User: An arginine stands on a helix beside an exposed strand edge in the target, a Flavobacterium NIPSNAP protein. How does this 92-residue minibinder meet that surface?

Target: MITCHLKYTIDPYLVSLFEQYGKLWIDLVNRFGGQHHGYFLPSEGANNIPYALFSFPSLAEYESYRKSILTDKECIEAFKLGEQSKCILSYEGTFLRPVLN

Starting binder: SEKNFLINFEYPGGNLPGRIYSEDGKAVEFMFPVSKKKKEKALKKLEEKKNSLKSVEKLKKFFSEEILEFADHPQKEELAKSVSEALDVFKN

This is the structural model for those sequences.
Amino acid sequence: MITCHLKYTIDPYLVSLFEQYGKLWIDLVNRFGGQHHGYFLPSEGANNIPYALFSFPSLAEYESYRKSILTDKECIEAFKLGEQSKCILSYEGTFLRPVLN
Amino acid sequence: SEKNFLINFEYPGGNLPGRIYSEDGKAVEFMFPVSKKKKEKALKKLEEKKNSLKSVEKLKKFFSEEILEFADHPQKEELAKSVSEALDVFKN
């Protein structure tokens, strides 16, 4: 099991568009064999640093997922939302080994 | 000390690169948008250089300086900072 940790920098005026983007990817990741744990937006103050977490059984399966989504119609449309809205200024993705009960 | 890295790219509409893996099992991805027009030139430069990118410092110099001109991003200094921070995952 591998967990991807995403740290975004977003445009604080485009939070609603980022929320739409995140809801699309929750469904898409789950459809492609992942387990999405959610998007976590700032709850207090002016903060433009949201986080997301999702898991795959291995990095090999994550790579297979990334390859598959490049030709999937719904994933291509979700990528277009991110590109056209310009809500995401940057992101950093790291891969963690989960410790769970 | 030197490490080998595997750099995966994404197509279409994806960032360049997609993901970077180190031989010791660490991985990172980061945003590096490249316009369709500049993508082939950026990929060619990476392909020529990738086998010499054997340290975190060389990776940072490449992605945050040497190919930064190919980035299609309104705030290249912020992008370079984000990429440098992401690559710190490979530090011991």

Model: The binder's third strand pairs with target Y91 and G93, while its side chains reach the helix bearing Y62, E63 and that arginine, R66. All structures and binding effects here are computed, not measured.

User: Binder R19 lies against target Y62, E63 and R66, forming a salt bridge with E63. Does R19E improve predicted binding?

Model: No, it makes it far worse, and no reliable complex emerges. Glutamate probably turns attraction to E63 into repulsion.

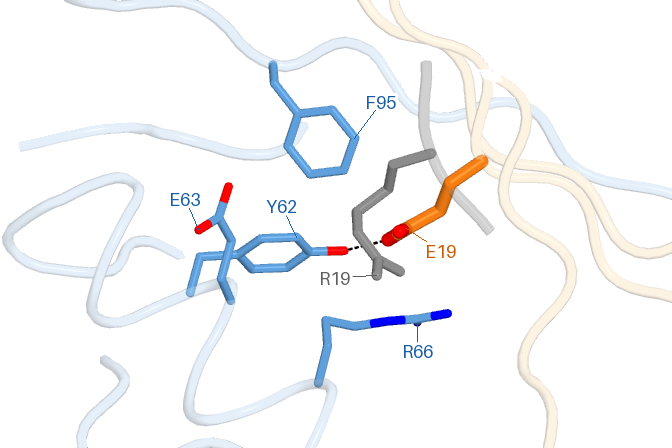
R19E near target Y62, E63, R66 and F95, with the old side chain gray, the new orange and the target blue. These views use one predicted model apiece and draw its polar contacts as dashes; the text goes by what most predictions agree on, which may be fewer bonds.

User: Binder V28 grazes target G93, T94 and F95. Should V28I be considered a gain-of-binding mutation?

Model: No, it loses predicted binding. Isoleucine grazes the same residues and binder H73 gains contact with target L89, which leaves the loss unexplained.

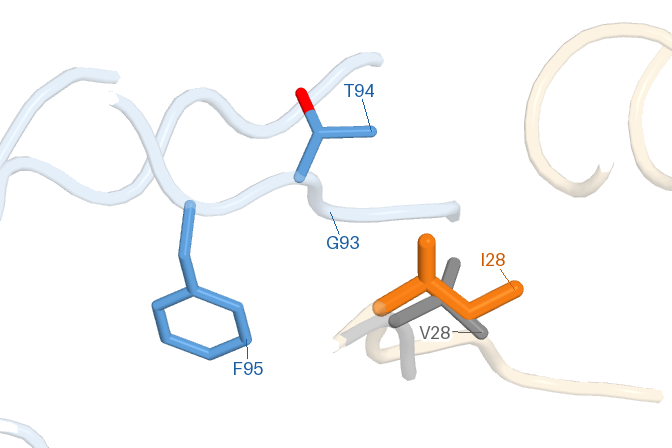
V28I beside target G93, T94 and F95.

User: Binder E10, on the first strand, just brushes target L70. Is E10D likely to make the binder stickier?

Model: Yes, likely stickier, so it becomes the incumbent, the design to beat. D10 rests against L70 and forms a salt bridge with target R66. The shorter side chain seems to position its charge better.

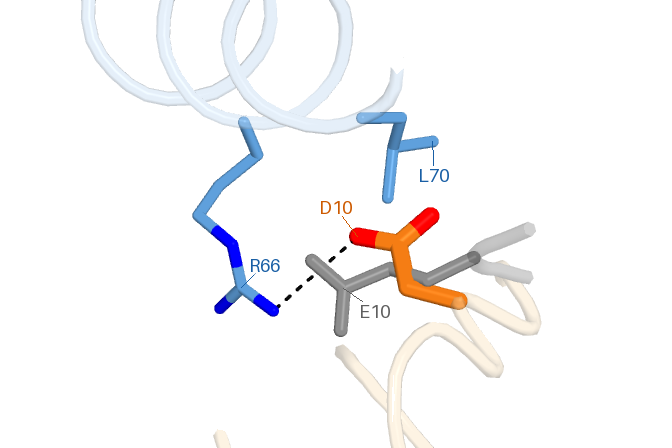
E10D with target R66 and L70.

User: Binder P17 has no lasting contact, R19 pairs with target E63, and P33 touches target L89 and S90. P17Y/R19M/P33Q would impair recognition. True?

Model: Not true; predicted recognition improves, and all three carry forward. Y17 lies against target Y91 and hydrogen-bonds to R66. M19 trades the salt bridge for target F95. Q33 hydrogen-bonds to the target backbone at K86, I88 and L89, plausibly extending the strand pairing with a backbone NH that proline lacks. No single mutation can take the credit.

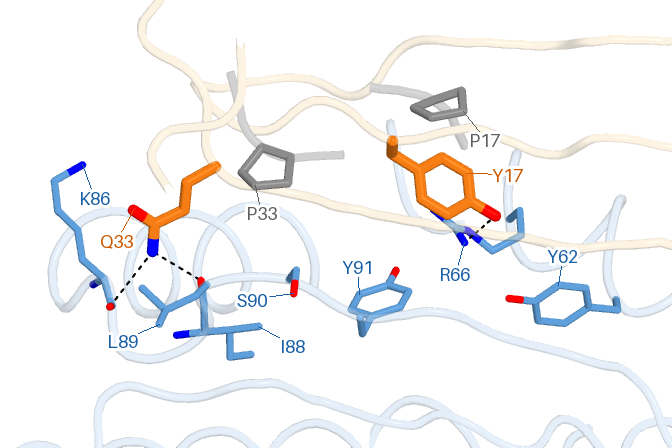
P17Y and P33Q among target Y62, R66, K86, I88, L89, S90 and Y91.

User: Binder M19 now touches target F95. Does M19V favour binding or disfavour it?

Model: Neither, the predictions suggest, so M19 stays. Valine loses that contact, which apparently contributes little.

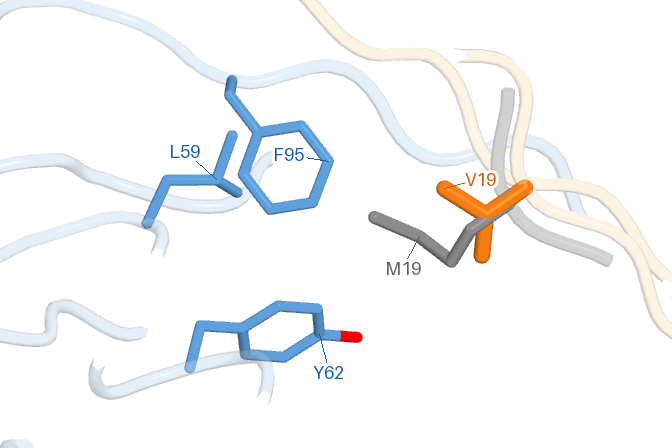
M19V near target L59, Y62 and F95.

User: Binder N15 skims target E83. Where does N15S stand relative to the incumbent?

Model: Level in predicted binding, so it is not kept. Serine makes no persistent contact, and the original touch was probably too faint to matter.

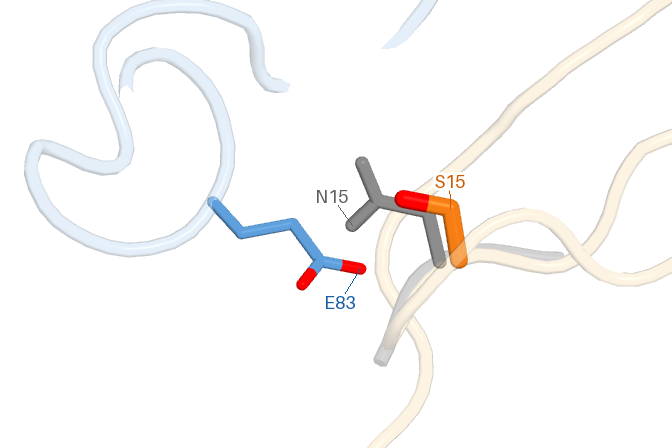
N15S near target E83.

User: Binder L79, on the third helix, lightly touches target S90 and E92. Does L79E improve binding?

Model: No, predicted binding is far worse. E79 holds no contact, the binder shifts, and its hydrogen bonds to target I88 and S90 go. An acid may be unwelcome near E92, or leucine may support the binder's fold.

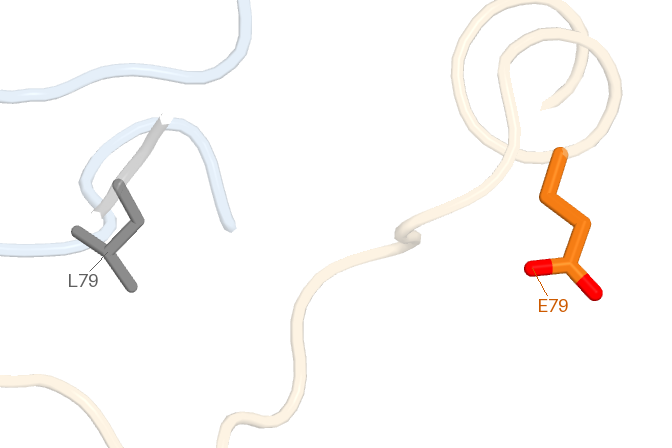
L79E, with the old binder overlaid on the new pose and no target residue close enough to draw.

User: Binder Y11 has no regular partner. E29 touches target L6, Y62, Y91 and G93, and M31 touches I88, S90 and Y91. Is Y11F/E29D/M31D a gain-of-binding variant?

Model: No, it loses binding in the model. F11 stays unengaged. Both aspartates keep the strand pairing, but D29 loses target L6 and Y91 while gaining F95, and D31 loses I88 and S90. Shorter side chains may cover this surface poorly, though their effects cannot be separated.

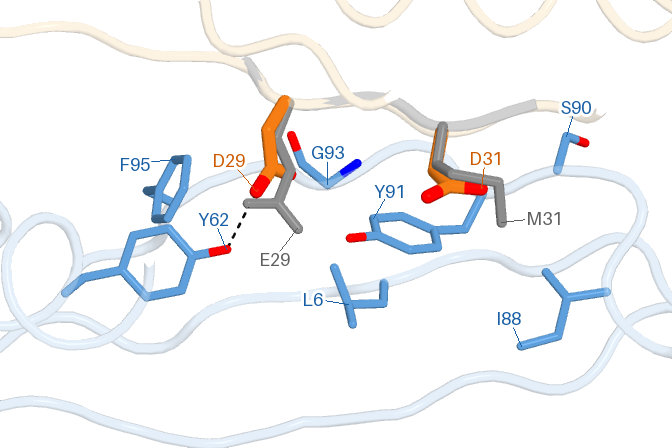
E29D and M31D with target L6, Y62, I88, S90, Y91, G93 and F95.

User: Binder A27 sits against target F95. Is A27F likely to be stickier?

Model: No, likely much less sticky. The ring reaches target L59 as well as F95, but binder E29 stops nestling against target Y62. Bulk here may wedge the surfaces apart.

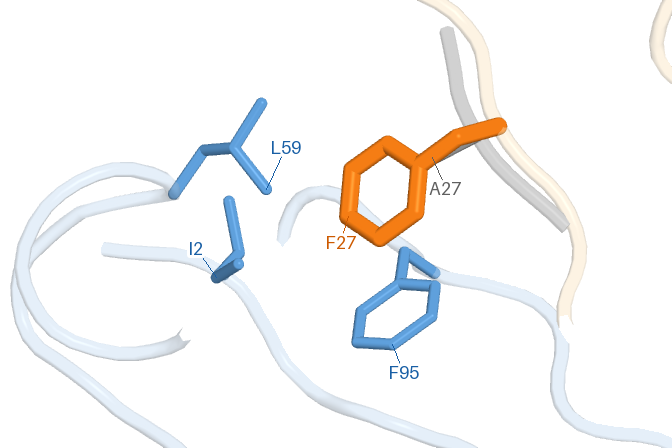
A27F beside target I2, L59 and F95.

User: Binder Y11, in a loop, makes no sustained contact. Would Y11L impair recognition?

Model: No; predicted recognition stays steady, and the incumbent remains. Leucine is equally unengaged, suggesting the ring is dispensable.

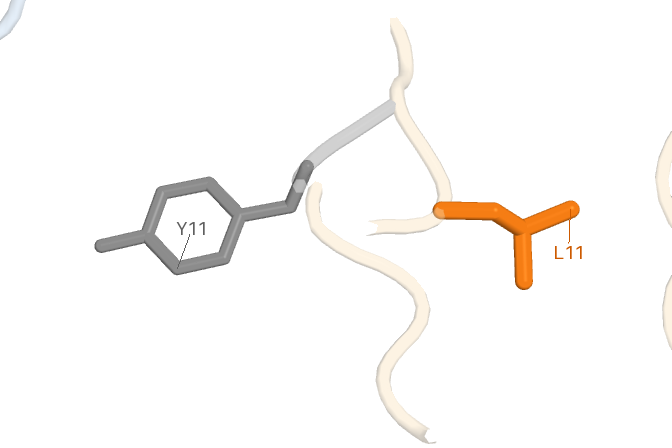
Y11L, with the old binder overlaid on the new pose and no target residue near enough to show.

User: Binder N15 skims target E83, F30 brushes Y91 and E92, and F32 leans on S90. Does N15D/F30M/F32D favour binding or disfavour it?

Model: It strongly disfavours predicted binding, leaving no trustworthy complex. Losing two rings from the pairing strand might destabilize it, and D15 could repel E83, but neither cause is isolated.

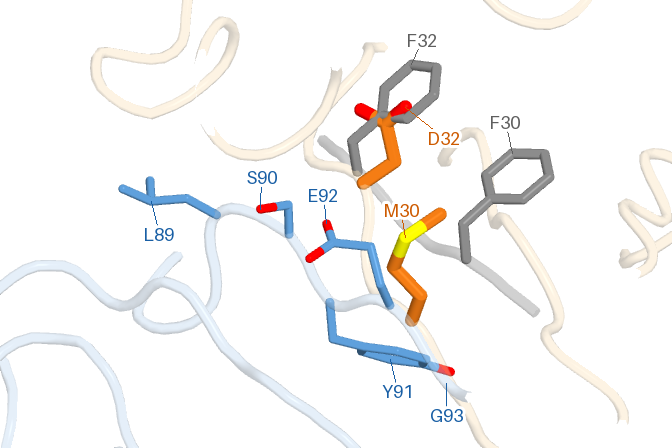
F30M and F32D overlaid on the earlier design's pose, with target L89, S90, Y91, E92 and G93.

User: Binder A86, on the third helix, touches target E92. Where does A86G stand?

Model: Level with the incumbent in the predictions, so alanine stays. Glycine drops the contact, suggesting the methyl group adds little.

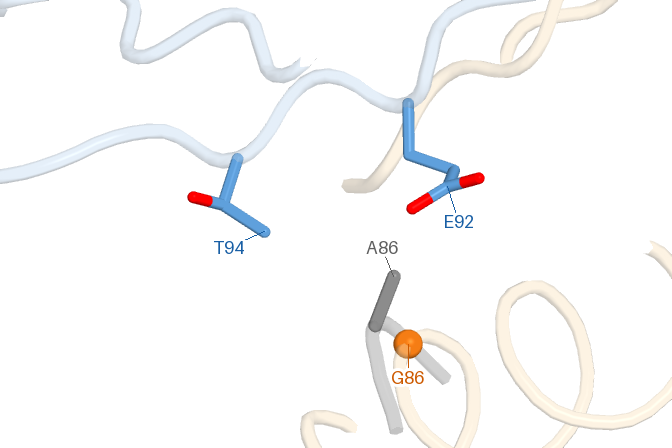
A86G near target E92 and T94.

User: Starting from that same alanine against target E92, does A86L improve binding?

Model: Yes, it is predicted to, and it carries forward. Leucine also touches E92, perhaps covering more of its carbon stem. Binder Y17 and M31 lose some contacts and D10 meets target L70, but glycine brings those shifts too, so they hardly explain the gain.

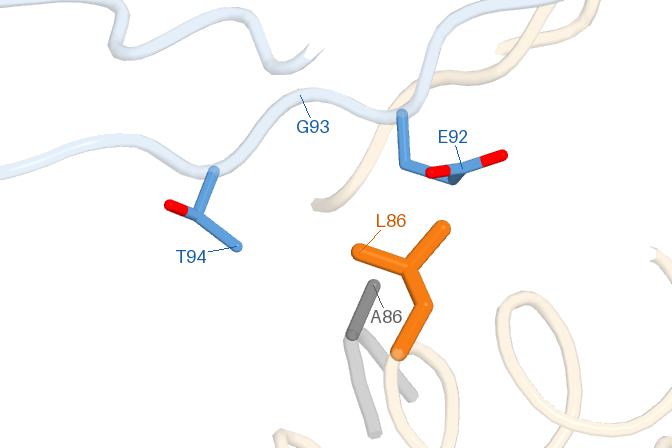
A86L with target E92, G93 and T94.

User: Binder G18 has no stable contact, M19 touches target Y62 and F95, and H73 touches L89 and hydrogen-bonds to S90. Does G18I/M19R/H73N count as a gain?

Model: Yes, it gains predicted binding and becomes the incumbent. R19 restores the salt bridge to target E63, while binder N8 hydrogen-bonds to E63 and D10 pairs with R66 again. I18 finds no partner, and N73 only grazes L89 and S90. The polar network may help, or isoleucine may stiffen the strand; this step cannot distinguish them.

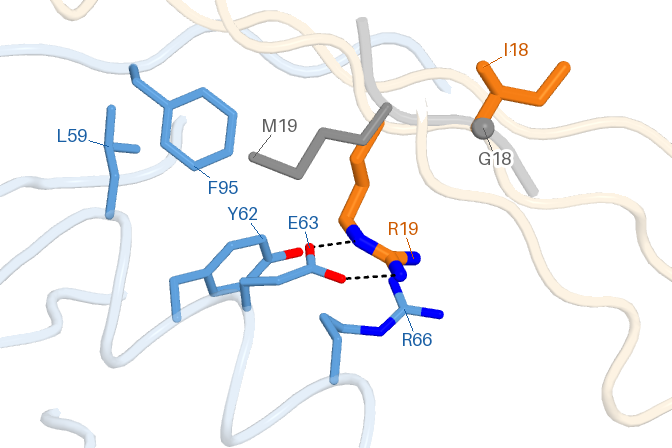
G18I and M19R near target L59, Y62, E63, R66 and F95.

User: Binder R19 pairs with target E63, E29 pairs with R66 and hydrogen-bonds to Y62 and Y91, and L86 touches E92. Is R19Y/E29R/L86F likely to be stickier?

Model: No, likely far less sticky. Y19 touches only target R66, R29 keeps the tyrosine hydrogen bonds, and F86 spreads across target K7, E92, G93 and T94. Both salt bridges vanish, which plausibly outweighs the extra contact, although no mutation can be blamed alone.

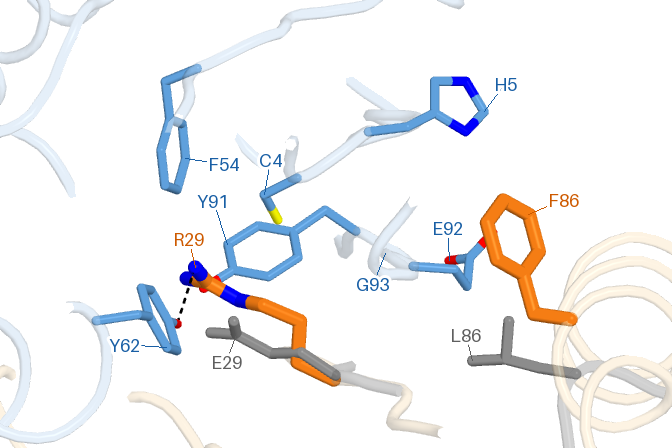
E29R and L86F among target C4, H5, F54, Y62, Y91, E92 and G93.

User: Binder Y21 touches target L59 and hydrogen-bonds to E63. Y21L would impair recognition. True?

Model: Not true; modelled recognition holds steady, and Y21 stays. Leucine still touches E63 but loses the hydrogen bond and L59, so neither seems essential.

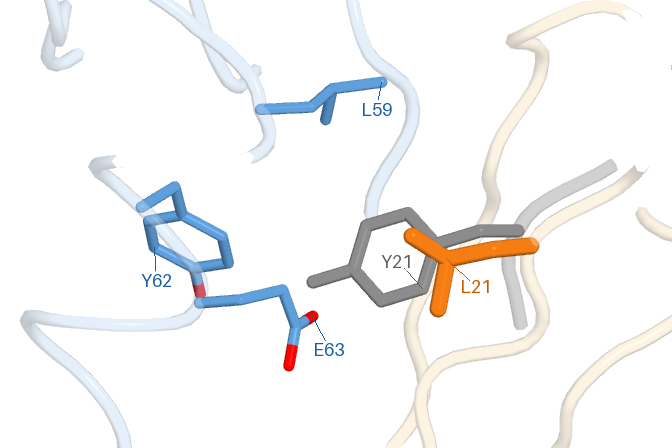
Y21L beside target L59, Y62 and E63.

User: Which design is best overall?

Model: The one carrying E10D/P17Y/G18I/P33Q/H73N/A86L, with R19 restored. Its interface is confidently modelled, and its predicted binding is far better than the start's.

Final binder: SEKNFLINFDYPGGNLYIRIYSEDGKAVEFMFQVSKKKKEKALKKLEEKKNSLKSVEKLKKFFSEEILEFADNPQKEELAKSVSELLDVFKN

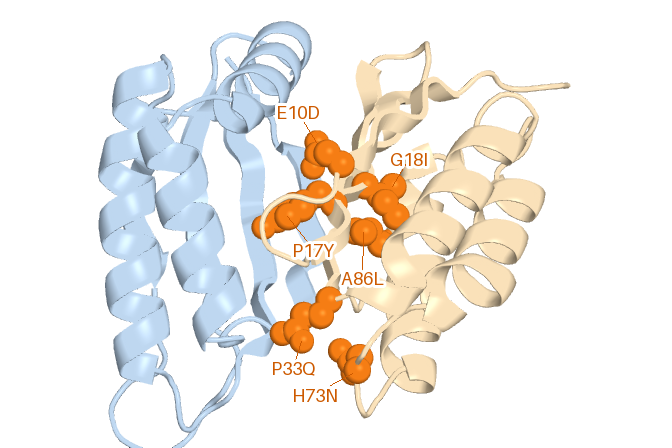
The final complex, with the target pale blue, the binder pale orange and side chains that differ from the start as orange spheres.

User: What does this target want from a binder?

Model: The predictions favour a strand paired with target Y91 and G93, using binder E29 and M31, whose long side chains reach Y62, Y91 and I88. Target R66 suits acids, particularly aspartate at binder position 10, alongside E29. Target E63 suits arginine at 19, though uncharged residues are workable there.

Around these, the favoured design has Y17 against target R66, F79 and Y91, Q33 hydrogen-bonding to the I88 backbone, and leucines at 79 and 86 facing S90 and E92. Binder positions 11, 15 and 21 tolerate the single substitutions tried.

The predictions argue against glutamate at 19 or 79, a large ring at 27 and isoleucine at 28. Less certainly, because the mutations come in groups, they discourage shortening 29 and 31, reversing the charge at 29, or removing the rings at 30 and 32.